Tuning a minibinder against a DUF86 domain-containing protein

The target is a DUF86 domain-containing protein, with this sequence: MAKRILKFFISDILDAANKIENYVESIEDFDDFKNNEEKIDAIVRNFEIIGEAANNIPKEIKLKYPDINWRDMVTMRNILSHEYFQVALQVVWDTIKEDIPNIKLLMEHILKDLEDK

The starting minibinder is: SPVDEAQDAFLDRLEPLLDAADSGELSARDAIRRARETGARFEREAPAAAAESDGGVPKRVIEELQKLEQ

Folding the sequences together gives this model.
């Protein structure tokens, strides 16, 4: 098992999730979010990082953590479909509020498992 | 599954190149060259697996090797 390379991918997901939470820390609601173009660009880039890293994780590892929705992480990069960006901003906001905190906790769990085992 | 086994084997071949570059057994340039050769072989021998994994060597692995080049 390529444990060192796996840690790169898991750490990248965790770091990107942390950055997303930091960017929205001071944003109160969707109306404030949708008008902050600079933070939106940075957040979208971090969703791309999450999706790319999740796509590189071997299926063997994904099967070991079946409660994690790996497919959703991979498809987060598809939120960036440029043609319907205004509609996608609501989905991005909902994902940040509903999914990112749990993704962070799950990645921390996997990193601990890789270090202890 | 043969696709999953090919992806696991591919990553297993890349990891020693990182270790060898870290230890100085290989220069970073030689490790990058071998990583790219390994990726090209993976694409030829397991094209279905390569298509599912964004094809070739993960960009993150190349970036780590490039840091050692400095």
């Amino acid at each position: 098992m390529a444990k060192r390379i796996l840690k790169f991918f898991i750490s990248d997901i965790l770091d990107a999730a942390n950055k997303i939470e930091n960017y929205v820390e001071s944003i109160e609601d969707f109306d404030d979010f949708k008008n902050n173009e600079e933070k939106i660009d940075a957040i979208v880039r971090n969703f791309e990082i999450i999706g790319e890293a999740a796509n590189n994780i071997p299926k063997e590892i994904k099967l070991k953590y079946p409660d994690i929705n790996w497919r959703d992480m991979v498809t987060m990069r598809n939120i960036l479909s440029h043609e319907y960006f205004q509609v996608a901003l609501q989905v991005v906001w909902d994902t940040i509020k509903e999914d990112i905190p749990n993704i962070k906790l799950l990645m921390e769990h996997i990193l601990k498992d890789l270090e202890d085992k | 599954s043969p696709v999953d086994e090919a992806q696991d084997a591919f990553l297993d071949r890349l990891e020693p190149l990182l270790d060898a570059a870290d230890s100085g057994e290989l220069s970073a340039r030689d490790a990058i060259r071998r990583a790219r050769e390994t990726g090209a072989r993976f694409e030829r021998e397991a094209p279905a697996a390569a298509a599912e994994s964004d094809g070739g060597v993960p960009k993150r692995v190349i970036e780590e090797l490039q840091k050692l080049e400095q």

All structures and outcomes here come from computation, and none from a measurement at the bench.

With the binder substitution D54→S, predicted binding holds. D54 sits in a loop, where it hydrogen-bonds to the target's N55 and forms a salt bridge with the target's R77. Serine keeps neither contact, although the backbone of the binder's neighboring S53 picks up a hydrogen bond to N55. The salt bridge appears dispensable, and the starting sequence remains the working design.

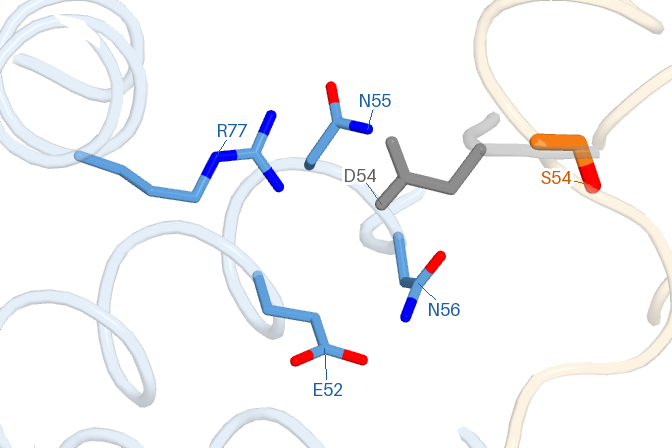
D54→S near the target's E52, N55, N56 and R77, with the old side chain in gray, the new one in orange and target residues in blue. Only one of the repeated predictions is pictured each time, with dashes for its possible hydrogen bonds; the description keeps to bonds found in a majority of the models.

Between the working design and the D4→E variant, neither is predicted to be the better binder. In the binder's first helix, aspartate and glutamate both rest against the target's K59. The substitution adds a carbon while preserving the charge and the contact, which may be why it matters so little. D4 stays.

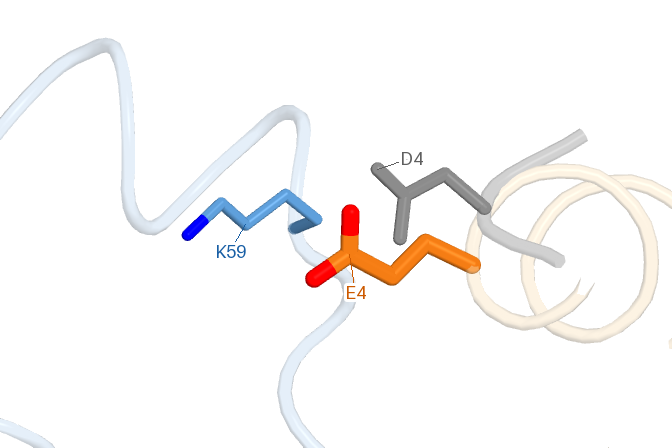
D4→E beside the target's K59.

The variant carrying E15→D underperforms the working design in the prediction. E15, in the first helix, lies against the target's A2 and R4 and hydrogen-bonds to the backbone of K3, R4 and I5. Those residues begin a target helix, where exposed backbone NH groups make good partners for a carboxylate. With aspartate, the binder cannot be placed reliably. The shorter side chain probably fails to reach this site, so E15 is kept.

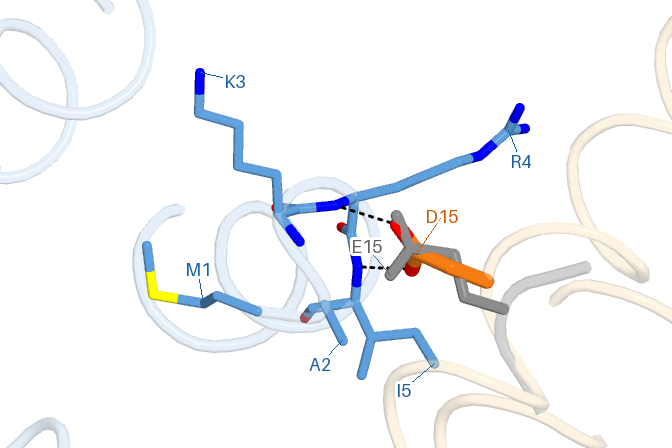
E15→D with the target's M1, A2, K3, R4 and I5.

The next step, P16→A, is a predicted improvement on the working design. Neither residue makes lasting contact with the target, but the adjacent E15 now also packs against the target's I5. Proline lacks the backbone NH that a helix uses for hydrogen bonding, so alanine plausibly steadies the first helix right beside E15. A16 is carried forward.

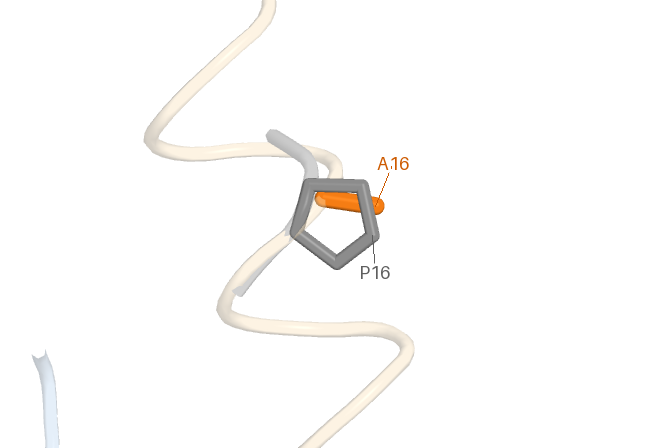
P16→A, with no target residue near enough to draw.

Modelled binding with K59→R improves. The binder's K59, in its fourth helix, only grazes the target's E52, whereas arginine forms a salt bridge with it. The charge is the same, so the gain likely comes from arginine's longer reach and its broad guanidinium group, which pairs well with a carboxylate. R59 joins the working design.

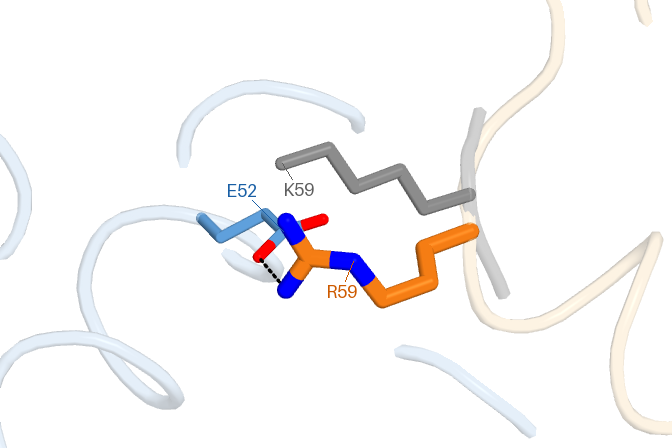
K59→R beside the target's E52.

Of the working design and the P58→F variant, the better predicted binder is the working design, by a wide margin. The binder's P58 lies in the loop before the fourth helix and nestles against the target's F9 and N56. Phenylalanine finds no stable contact. Contacts shift elsewhere too, and the binder's D12 and D54 lose hydrogen bonds to the target's A2 and N55. Proline's compact, rigid ring may both fit this spot and shape the loop. It stays.

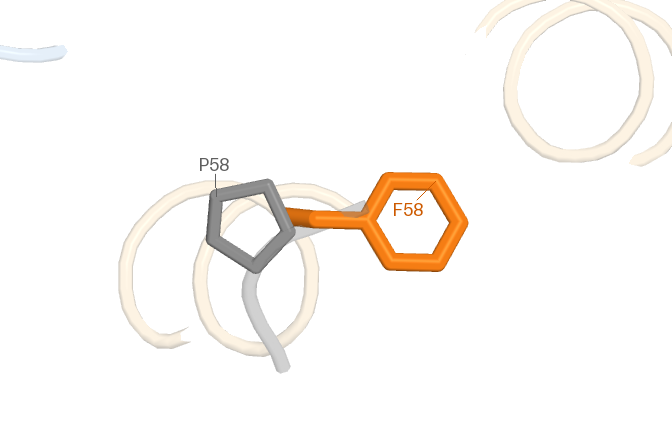
P58→F, with the old binder laid onto the new pose and no target residue close enough to draw.

Made together, Q7→Y/Q66→E are predicted to far outperform the working design. In the first helix, Q7 touched the target's P58. Tyrosine keeps that contact, packs against the target's N56 as well, and hydrogen-bonds to its backbone. An unfavorable approach between the binder's D54 and the target's E52 also disappears. Position 66, in the fourth helix, has no persistent contact before or after. Tyrosine's ring and hydroxyl offer a plausible explanation, but neither substitution is tested alone, so the credit belongs to the pair. Both are carried forward.

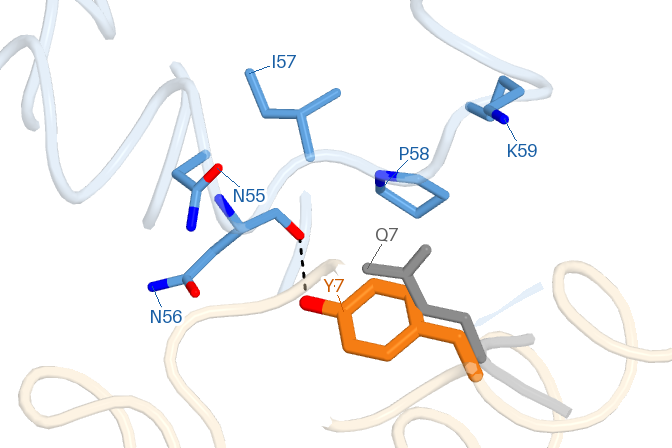
Q7→Y with the target's N55, N56, I57, P58 and K59.

D54→P brings no real change in predicted binding. Proline gives up the hydrogen bond to the target's N55 and the salt bridge to R77, and merely brushes N55. Two quite different replacements have now been tolerated in this loop position, suggesting that its polar contacts contribute little. The working design keeps D54.

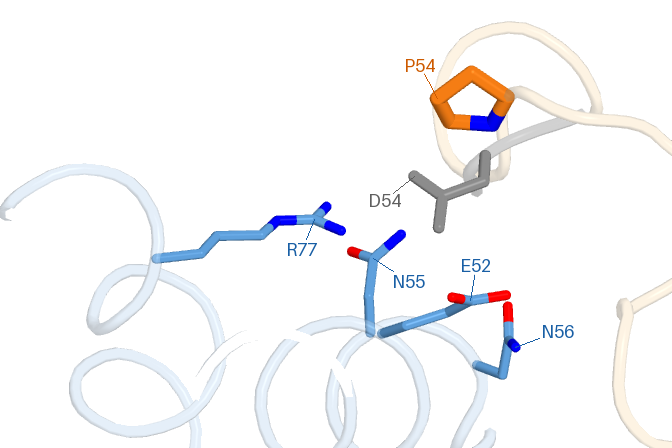
D54→P near the target's E52, N55, N56 and R77.

Computed binding also holds with E52→Q. In the working design, the binder's E52, in the third helix, forms a salt bridge with the target's K59. Neutral glutamine loses it and only skims the target's N55. Charge pairs exposed to water often yield little net benefit, which could be the case here. The substitution is not adopted.

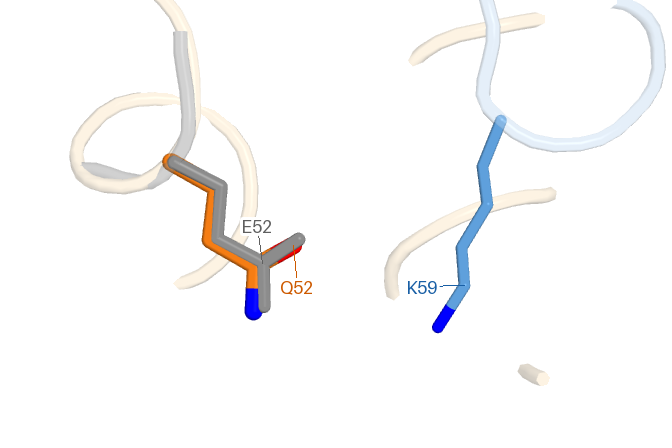
E52→Q beside the target's K59.

Comparing the R60→L variant with the working design, the prediction strongly favors the working design. R60, in the fourth helix, packs against the target's F8 and D12, hydrogen-bonds to the F8 backbone and forms a salt bridge with D12. Leucine touches F8, F9 and D12 but can make neither polar interaction. The binder's R59 picks up a salt bridge to that same D12, while the binder's P58 loses contact with the target's N56. Hydrophobic packing alone seems a poor trade for arginine's mix of packing and polar bonds, and R60 stays.

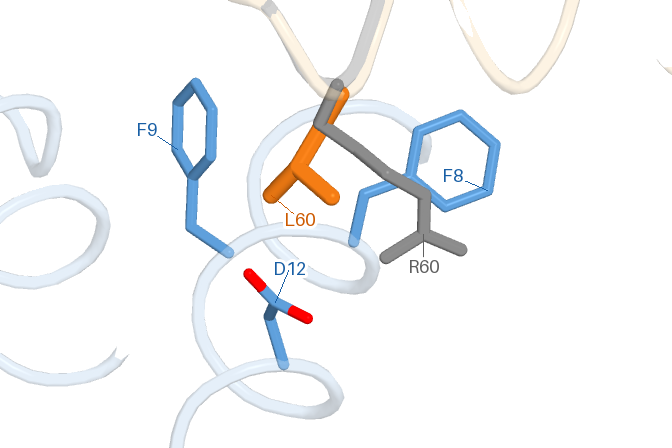
R60→L with the target's F8, F9 and D12.

The E52→K variant matches the working design in predicted binding. Reversing this binder residue's charge removes the salt bridge to the target's K59 and leaves a backbone hydrogen bond to the target's N55. With acidic, neutral and basic side chains faring alike, charge appears unimportant at this position. E52 is retained.

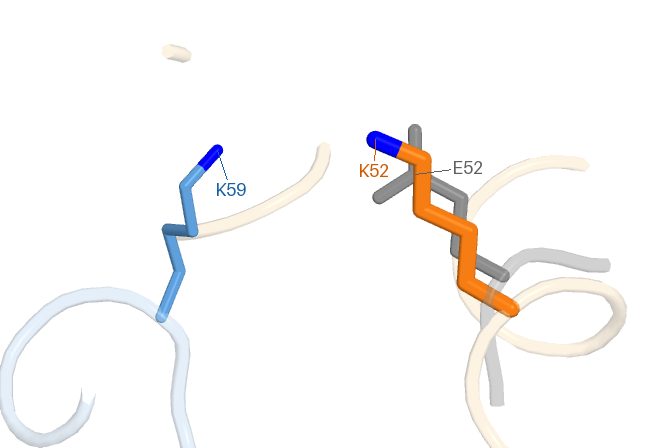
E52→K beside the target's K59.

E64→I is a large predicted regression from the working design. E64, in the fourth helix, lies against the target's F8. Isoleucine might seem a natural partner for an aromatic ring, yet the variant yields no dependable model of the complex. That one contact does not explain so large a loss, though isoleucine's branching near the backbone or the missing charge could play a part. E64 stays.

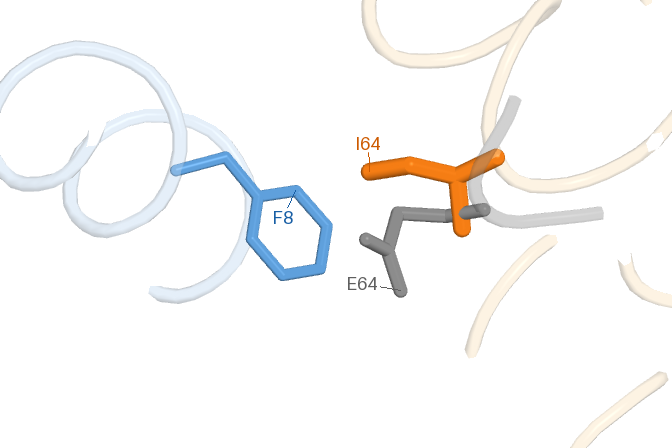
E64→I near the target's F8, with the variant laid onto the earlier design's pose.

Predicted binding with D4→W worsens. By this step, the binder's D4 forms a salt bridge with the target's K59 as well as packing against it. Tryptophan keeps the packing and reaches the target's L63, and the binder's D12 gains contact with the target's M1, but the salt bridge is gone. Since glutamate was tolerated earlier, this position seems to suit an acid better than a bulky aromatic ring. D4 remains.

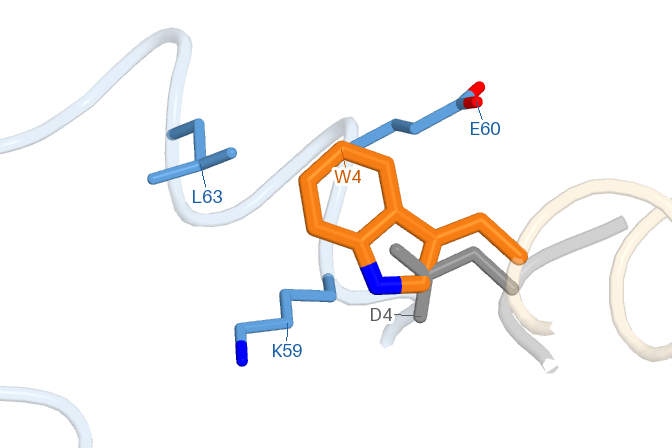
D4→W with the target's K59, E60 and L63.

Of the working design and the P58→N variant, the working design is expected to bind better. Asparagine makes no lasting contact, and the binder's V57 takes over the packing against the target's F9 and N56. The binder's R60 also loses its hydrogen bond to the backbone of the target's F8. Asparagine is much smaller than phenylalanine, so bulk alone is unlikely to explain the losses at this position. Proline is kept.

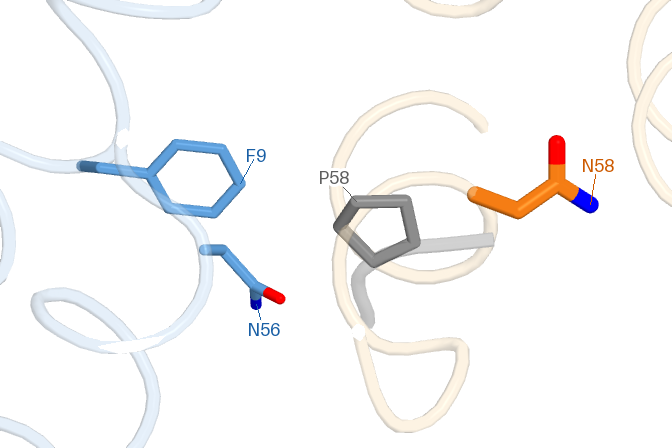
P58→N near the target's F9 and N56.

The P58→Y variant falls short of the working design in the prediction. Tyrosine likewise fails to settle against the target. The binder's V57 meets the target's F9, while E15 loses its packing against the target's I5 and D54 loses both polar contacts. Changes so far along the chain suggest that proline helps set how the whole binder sits, and it stays in place.

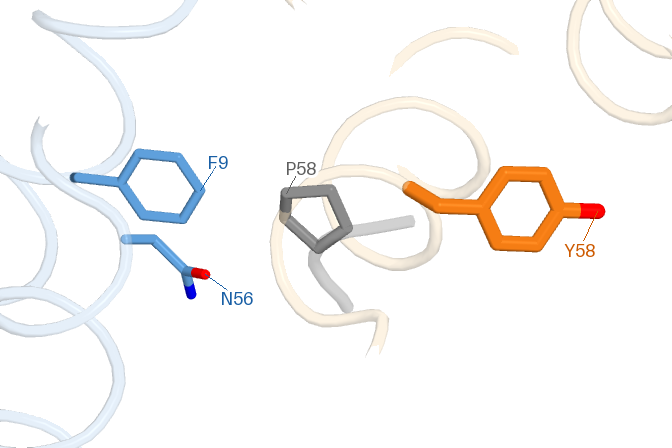
P58→Y near the target's F9 and N56.

The pair L11→Y/P58→S marks a steep drop in predicted binding. In the first helix, L11 touches only the target's P58. Tyrosine extends that packing to the target's A2, I5 and F9 and hydrogen-bonds to the backbone of N56. Serine, however, has no steady partner. The binder's Y7 also stops packing against N56, and its D12 and E15 lose hydrogen bonds to the backbone of the target's A2 and I5. The result fits the other proline replacements, but the effect of Y11 cannot be separated out. Neither is kept.

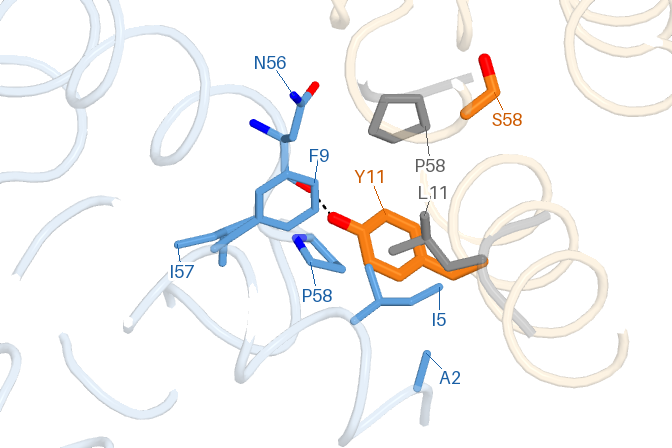
L11→Y/P58→S with the target's A2, I5, F9, N56, I57 and P58.

With E15→L/E64→D, predicted binding worsens sharply, and no trustworthy pose emerges. Leucine's side chain cannot accept the hydrogen bonds that E15 receives from the target's K3, R4 and I5. Aspartate keeps the charge of E64 but offers less length to lay against the target's F8. Both positions have already proved sensitive on their own, so either substitution or both could be responsible. The working design is unchanged.

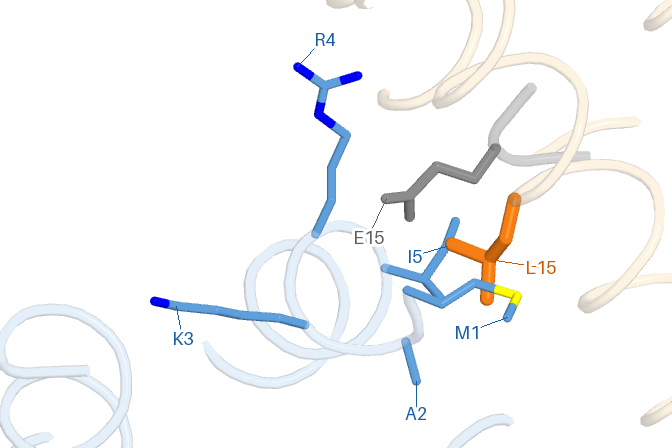
E15→L with the target's M1, A2, K3, R4 and I5.

The best design overall carries Q7→Y/P16→A/K59→R/Q66→E. It has a confidently modelled interface and is predicted to bind far better than the starting design.

Its sequence is: SPVDEAYDAFLDRLEALLDAADSGELSARDAIRRARETGARFEREAPAAAAESDGGVPRRVIEELEKLEQ

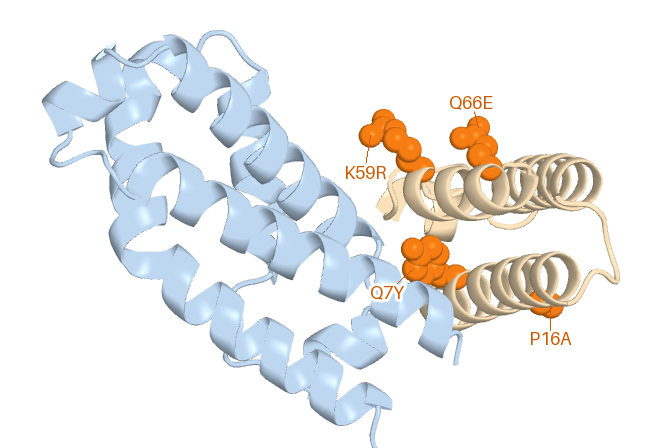
The whole final complex, with the target in pale blue, the binder in pale orange and the side chains that differ from the start as orange spheres.

Against this target, the predictions favor an interface carried by the binder's first and fourth helices and the loop before the fourth. In the first helix, they favor glutamate at 15, long enough to reach the backbone of the target's K3, R4 and I5, with helix-friendly alanine beside it. Position 4 does best with an acid facing the target's K59. Tyrosine at 7, against the target's N56 and P58, is favored in combination with E66.

Further along the binder, they favor proline at 58 against the target's F9 and N56, arginine at 59 to pair with the target's E52, and arginine at 60 to engage the target's F8 and D12. Glutamate is preferred at 64, beside F8. Binder positions 52 and 54 tolerate every replacement tried, despite their salt bridges.

The predictions argue against putting proline at 16, removing it from 58, shortening E15, or swapping the charged residues at 4, 60 and 64 for the hydrophobic ones tried here, even where the new side chain touches more of the target.